# Tuning a minibinder against a fungal peroxiredoxin

Target sequence: MSEAPRRSARNAGKPAAPAAAPKPAAKPAVAKRKADTDADGEKKPKAKASGVLKVGDPLPALTLKTDEGKDISTADLSDAVIFTYPKANTGGCTTQAKLFRDTHDEFVAAKYAVYGLSNDSPTSLANWKAKQNFRYTLISDPQRELIKHLTGAADKTRRSHFVVKAGKLAMSEVSVKPAESAPASLAFVQNN

Starting binder: QQQFQHFYKIIGKMSTETLENLVEELEYDYEEEMLEWEEVAANVTFAVNENVEGVTPEQLEEFLEELKEIYEEGPGAVYLVLRELFEAKQQQQ

A model of the two together, with the target as the first chain:
């Protein structure tokens, strides 16, 4: 009985979106509901270490694909800066990634490899890397297996950065601003 | 009145994919409370520069002035307007 109408009669025509565009006076009621924060995490840590990694923890051993379609073991990321981003080929993510690109030689001089990490496909990452001339590896994590251990979320990819030293997490910052990520990461690797 | 005509003209030239990616980014920023004008403007400008050919600096300035008016309607206003435009564009496809 309640079959979804297969035809949308209202959408048969060609819209004149510029002429009929809505007035943006409808203000959103932007009381953003923050989920209970990790500030309350002290009450009840996750059932096992499969929650967020802490400084001093080794990375889990996962096999993921790079932007070239090659396998990479996350256990082999022994001296690395890993930055995470919500979606390749968007403005904020490109700002973040360009700053890592433009300071890449300084990370290498500090003996750290740089990796980008998101749930985008290897093909999307390869296209983005080629377009923006990134010189470091992008890792595809479509199921957010590594991302959830680093950021604490499997349902989205927060913009973040992490330093791994000798195979163990040495620094973690989650929910960072695009332009602040590479400078903060560089400052850490140059001073630690 | 021709309110927001420069805004709608440029947005109307975006592909559905470009507008979708922009809306997803603005949704993230809205949920993370990263709603400063400079970030919103940079993200929308990136989408314009990547995908809308023939935009002069003067046209971009007019577009950004109108975007700023939308932004000043409240946190997330740009995201909500662009989401409505994306949904309307999808229904026309």
């Amino acid at each position: 009985m309640s079959e979804a109408p297969r035809r949308s009669a209202r959408n048969a025509g060609k819209p004149a979106a510029p002429a009929a565009a809505p007035k943006p006076a409808a203000k959103p009621a932007v009381a953003k509901r923050k989920a209970d924060t990790d500030a309350d995490g002290e009450k009840k840590p996750k059932a096992k270490a499969s929650g967020v990694l802490k400084v001093g923890d080794p990375l889990p051993a996962l096999t993921l694909k790079t932007d070239e379609g090659k396998d990479i073991s996350t256990a082999d990321l022994s001296d690395a800066v890993i930055f995470t981003y919500p979606k390749a080929n968007t403005g904020g993510c490109t700002t973040q990634a360009k700053l890592f690109r433009d300071t890449h030689d300084e990370f290498v001089a500090a003996k750290y490899a740089v990796y980008g990490l998101s749930n985008d496909s290897p093909t999307s990452l390869a296209n983005w890397k080629a377009k923006q001339n990134f010189r470091y590896t992008l890792i595809s994590d479509p199921q957010r297996e590594l991302i959830k251990h680093l950021t604490g979320a499997a349902d989205k990819t927060r913009r973040s950065h992490f330093v791994v030293k000798a195979g163990k997490l040495a620094m973690s910052e989650v929910s960072v601003k695009p332009a602040e990520s590479a400078p903060a990461s560089l400052a850490f690797v140059q001073n630690n | 009145q021709q309110q927001f005509q420069h805004f709608y003209k440029i947005i109307g030239k975006m592909s559905t994919e470009t507008l979708e990616n922009l809306v997803e980014e603005l949704e993230y920023d809205y949920e993370e409370e990263m709603l400063e004008w400079e970030e919103v403007a940079a993200n929308v400008t990136f989408a314009v520069n990547e995908n809308v050919e023939g935009v002069t600096p003067e046209q971009l300035e007019e577009f950004l002035e109108e975007l700023k008016e939308i932004y000043e309607e409240g946190p997330g206003a740009v995201y909500l307007v662009l989401r409505e435009l994306f949904e309307a564009k999808q229904q026309q496809q």

The target is a thioredoxin-dependent peroxiredoxin from Ustilaginaceae, and the binder is a helical protein of 93 residues. All structures and binding effects here are computed; none are measured.

The site centers on the target's P86 to T94, where a loop runs into a helix. Around it stand the target's positively charged K131, K156, R158 and R159. The binder faces this patch with acidic and aromatic side chains on helices 2 and 3. Every mutation is in the binder, and each candidate is built on the best design so far and compared with it.

## F46Y

F46, in helix 3, rests against target N89, T90, G91 and T94. If we make F46Y, do we lose affinity?

No, predicted affinity is kept, but without a gain the mutation is set aside. Tyrosine preserves the packing and adds hydrogen bonds to target N89, T94 and Q132. These may only repay the cost of taking its hydroxyl out of water.

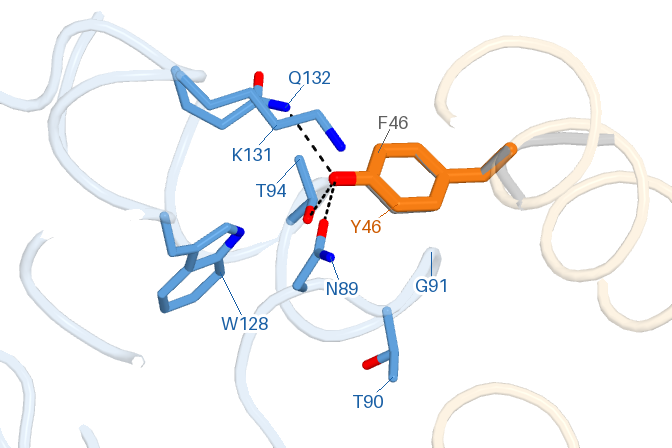
F46Y beside target N89, T94 and Q132, with the old side chain gray, the new one orange and target residues blue. Only one of the repeated predictions is pictured each time, with dashes for its possible hydrogen bonds; only those that persist from model to model count as bonds in the text.

## N21D

N21, in helix 2, grazes target K87 and T90. How does N21D stack up against the best design so far?

Predicted binding is roughly level, so N21 stays. Aspartate forms a salt bridge with target K87, but such pairs often add little when water competes for both charges.

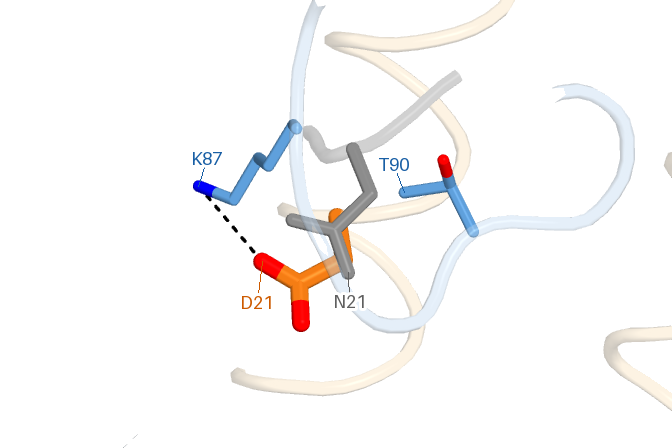
N21D with target K87 and T90.

## E73D

E73, in helix 4, brushes target P24, A25 and K27. Would E73D bind better or worse?

Neither: the prediction is about the same, and E73 remains. The pose shifts and the shorter acid pairs with target K14, to no evident benefit.

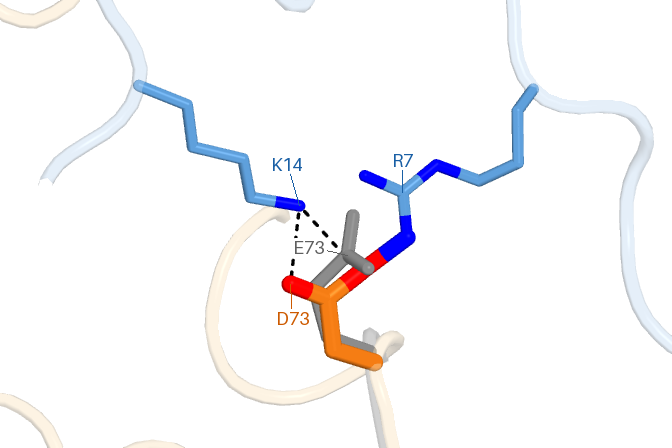
E73D with target R7 and K14.

## P75I and L80A

The binder's loop residue P75 has no stable target contact, while L80, in helix 5, leans on target P28. Does combining P75I and L80A affect binding?

It seems to: predicted binding weakens, and both are dropped. The candidate has no reliable pose to inspect. Losing proline's rigidity or leucine's greasy bulk could be responsible.

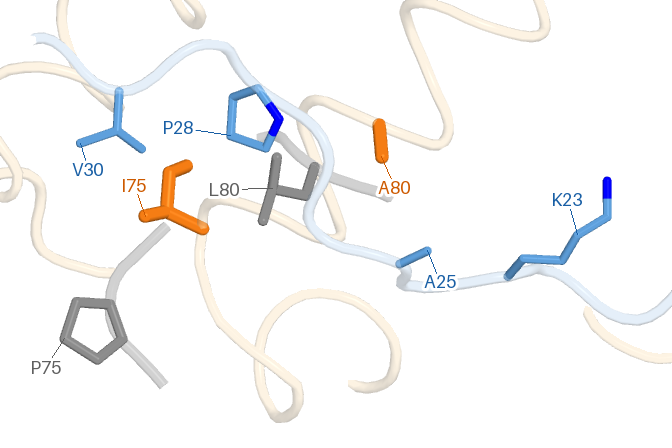
P75I and L80A with target K23, A25, P28 and V30.

## E24D and N51F

E24, in helix 2, forms a salt bridge with target K87, and N51, in helix 3, has no lasting partner on the target. Do E24D and N51F make the binder stickier?

Yes, it is predicted to be stickier, and this becomes the best design so far. D24 keeps the salt bridge, F51 settles against target N89, and in the shifted pose binder N21 hydrogen-bonds to target K87. A shorter, less mobile acid and added aromatic packing could each help, but their effects cannot be separated here.

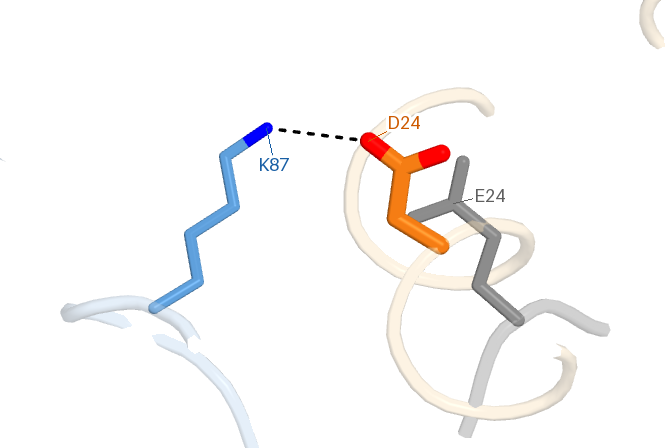
E24D with target K87.

## E27G and V81I

E27, in helix 2, makes no consistent target contact, and V81, in helix 5, just reaches target P22. If we make E27G and V81I, do we lose affinity?

Yes, predicted affinity falls sharply, and neither is kept. No dependable pose emerges. Glycine may destabilize the helix that carries much of the interface, though isoleucine could also contribute.

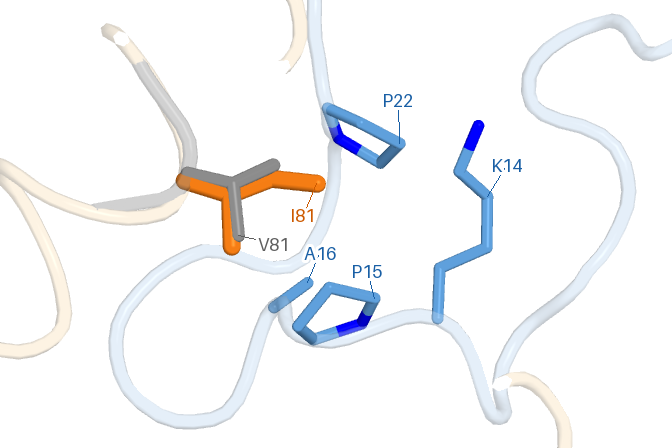
V81I overlaid on the earlier pose, with target K14, P15, A16 and P22.

## Y30N

Y30, in helix 2, now only skims target P28 and A31. How does Y30N stack up on binding?

It is predicted to fall far behind, with no trustworthy pose, so Y30 stays. Such light contacts do not explain the loss. The ring may instead support the binder's own fold.

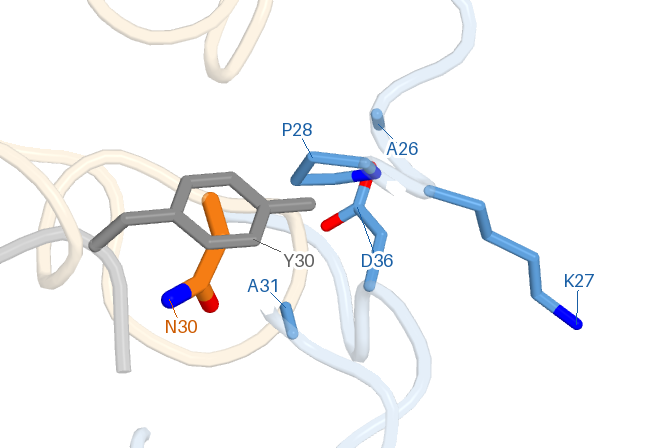
Y30N overlaid on the earlier pose, with target P28 and A31.

## E27L and E39K

Binder E27 has no regular target partner, while E39, in helix 3, lightly touches target K177. Would a candidate with E27L and E39K bind better or worse?

Worse, by prediction, so both are discarded. L27 stays out of steady contact, K39 grazes target G92 and P178, and binder F46 loses its packing against target N89. Removing two acids and adding a lysine plausibly suits this positive site poorly.

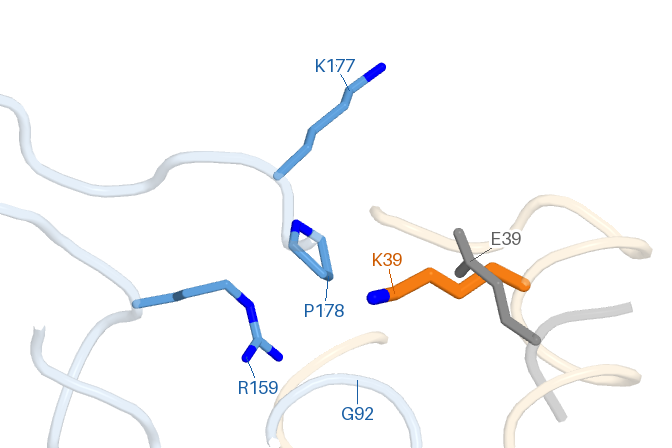
E39K with target G92, R159, K177 and P178.

## F7Y and V81M

F7, in helix 1, has no settled target contact, and binder V81 sits at the edge of target P22. Do F7Y and V81M affect binding?

They seem to: modelled binding weakens, and neither carries forward. M81 packs against target P22, while binder E25 trades its backbone hydrogen bond with target G91 for links to target T90 and R159. The added contacts offer no clear explanation for the decline.

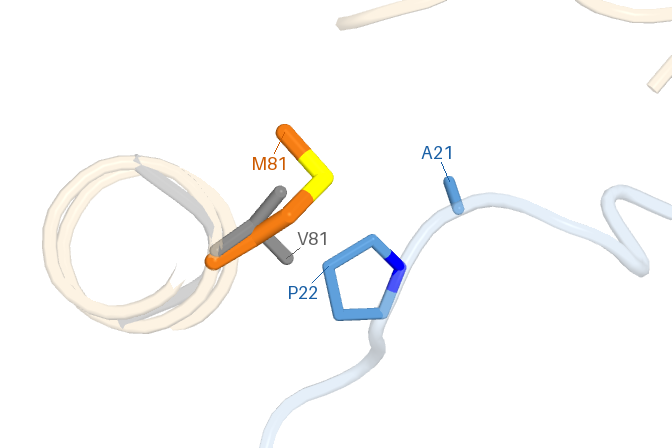
V81M with target A21 and P22.

## Y8F

In the best design so far, Y8 of helix 1 has no persistent target contact. Does Y8F make the binder stickier?

No, it is predicted to be about equally sticky, and Y8 is retained. Phenylalanine finds no steady partner either, suggesting that the hydroxyl matters little.

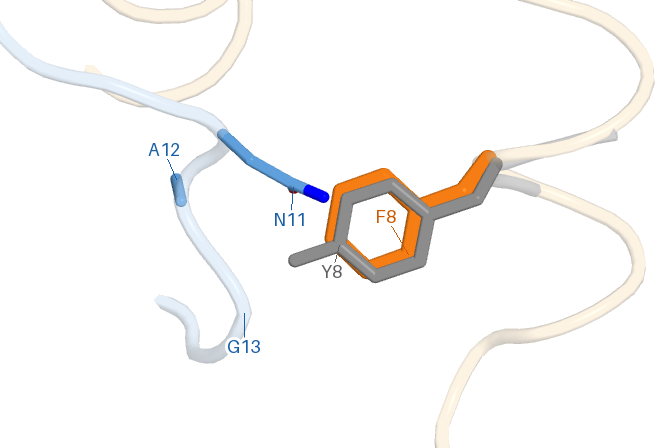
Y8F with target N11, A12 and G13.

## Y79V and E84Q

Neither Y79 nor E84, both in helix 5, consistently touches the target. If we make Y79V and E84Q, do we lose affinity?

Yes, computed affinity falls, and the pair is dropped. The new residues make no stable contact either, but the pose shifts, breaking hydrogen bonds from binder N21 to target K87 and from binder E25 to target G91. E25 gains a salt bridge with target R159. The harm may be indirect, through altered packing within the binder.

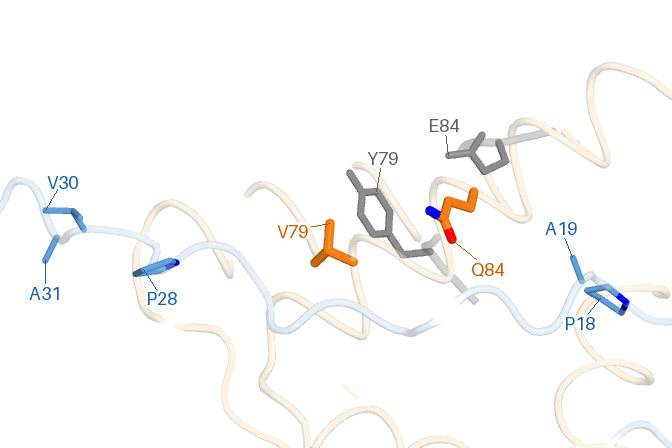
Y79V and E84Q with target P18, A19, P28 and V30.

## E33Y

E33, in the loop after helix 2, makes a backbone hydrogen bond with target K43. How does E33Y compare with the best design so far?

It lands far behind in predicted binding, so E33 stays. No convincing pose is found, leaving the cause uncertain. A bulky ring may disturb the loop, or the lost negative charge may matter.

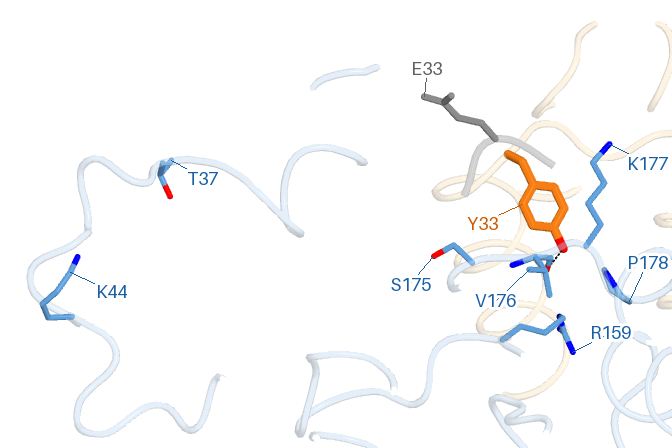
E33Y with target K44, R159, S175 and K177.

## N43H

N43, in helix 3, lies against target G91 and hydrogen-bonds to the backbone of target G92. Would N43H bind better or worse?

It is expected to bind worse and is not kept. Histidine loses the hydrogen bond and only brushes the two glycines. Its ring may be too large to sit so close to the target's backbone.

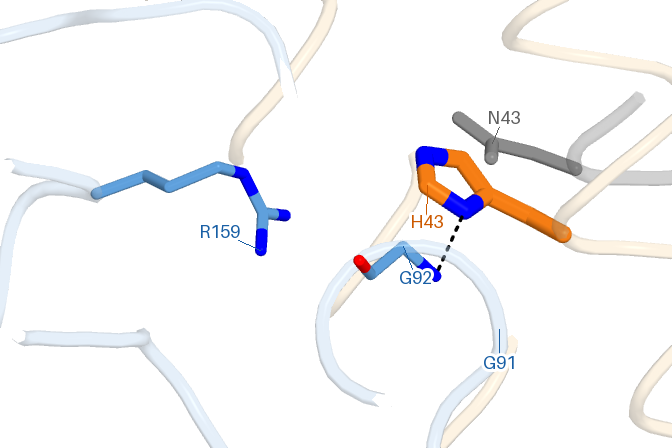
N43H with target G91, G92 and R159.

## N43G

N43G removes that same side chain, which meets target G91 and G92. Does this affect binding?

It doesn't appear to in the prediction, and N43 remains. Glycine scarcely reaches target G91 and also lacks the hydrogen bond. That bond therefore looks dispensable, making bulk the likelier problem with histidine.

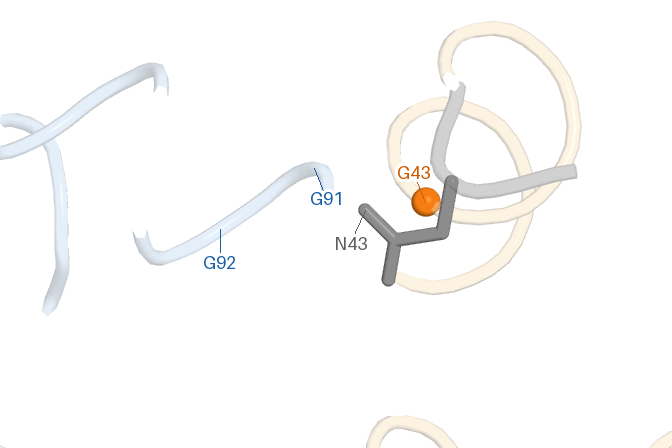
N43G with target G91 and G92.

## E25I

E25, in helix 2, sits against target T90 and G91 and hydrogen-bonds to the backbone of target G91 and G92. Does E25I make the binder stickier?

Yes, it is predicted to be far stickier and becomes the best design so far. Isoleucine packs against target P86 and T90. As the pose shifts, binder N43 gains a hydrogen bond to target G91 and binder E50 gains them to target K131 and Q132, while binder N21 loses its bond to target K87.

Burying a charged glutamate is costly, even with hydrogen bonds to compensate. A nonpolar side chain probably better suits the proline ring and threonine methyl group here.

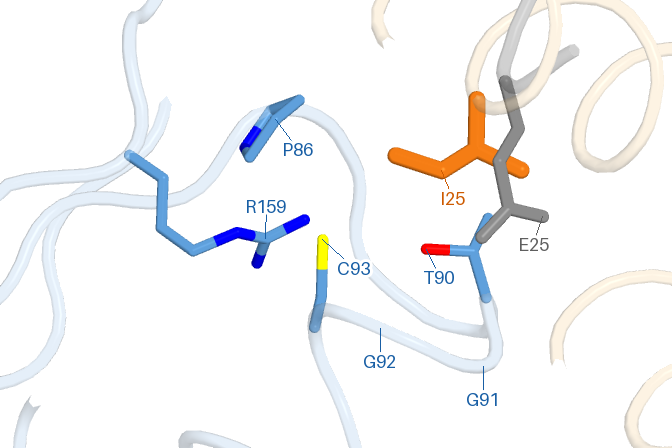
E25I with target P86, T90, G91 and G92.

## E32D and G76H

E32, in helix 2, forms salt bridges with target K156 and R158, while the binder's loop residue G76 has no firm target contact. If we make E32D and G76H, do we lose affinity?

Yes, predicted affinity drops steeply, and both are rejected. The binder adopts a different pose. D32 keeps target R158 and hydrogen-bonds to target S175 but loses target K156, while H76 grazes target P18. Aspartate may be too short to reach both charges, or the loop may need glycine's flexibility.

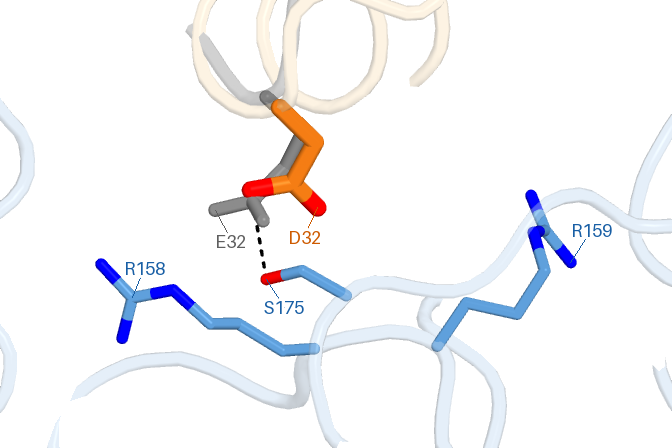
E32D with target R158, R159 and S175.

## The resulting design

The best design overall carries E24D, E25I and N51F: QQQFQHFYKIIGKMSTETLENLVDILEYDYEEEMLEWEEVAANVTFAVNEFVEGVTPEQLEEFLEELKEIYEEGPGAVYLVLRELFEAKQQQQ

It is predicted to bind far better than the starting design, and its interface is modelled with confidence.

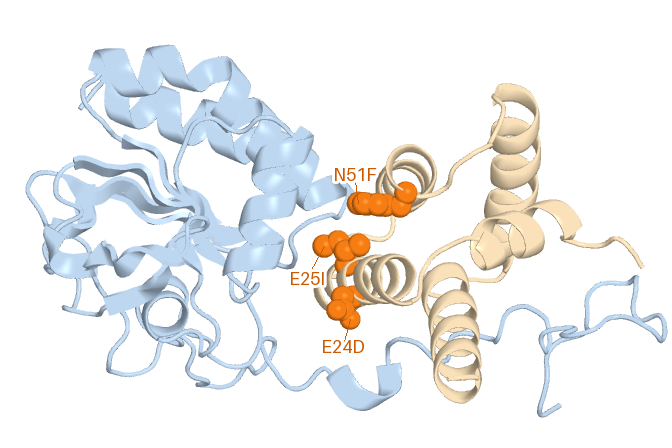
The final complex, with the target pale blue, the binder pale orange and the E24D, E25I and N51F side chains as orange spheres.

## What this target wants from a binder

The predictions favor nonpolar packing over the target's P86 to T94. The clearest evidence is isoleucine at binder position 25, the only mutation tested alone that improves predicted binding. Nearby, binder Y28 lies against target P86 and R158 and bonds to the backbone of target R159. Binder position 46 takes phenylalanine or tyrosine about equally well, and binder F51 covers target N89, although its benefit is seen only together with D24.

Around that center, the favored design meets positive charges with acids: binder D24 pairs with target K87, E31 with target K156, E32 with target K156 and R158, and E50 with target K131. Binder position 43, facing the target's glycines, does best with a small residue such as asparagine or glycine.

The predictions argue against histidine at binder position 43, asparagine at 30 and tyrosine at 33. Paired mutations suggest, less firmly, avoiding a shorter acid at 32, glycine within helix 2, added positive charge, and changes in helix 5 or the loop before it. Extra polar contacts alone bring no predicted gain at binder positions 21, 46 or 73, whereas replacing the charge at 25 with a hydrophobic side chain brings a large one.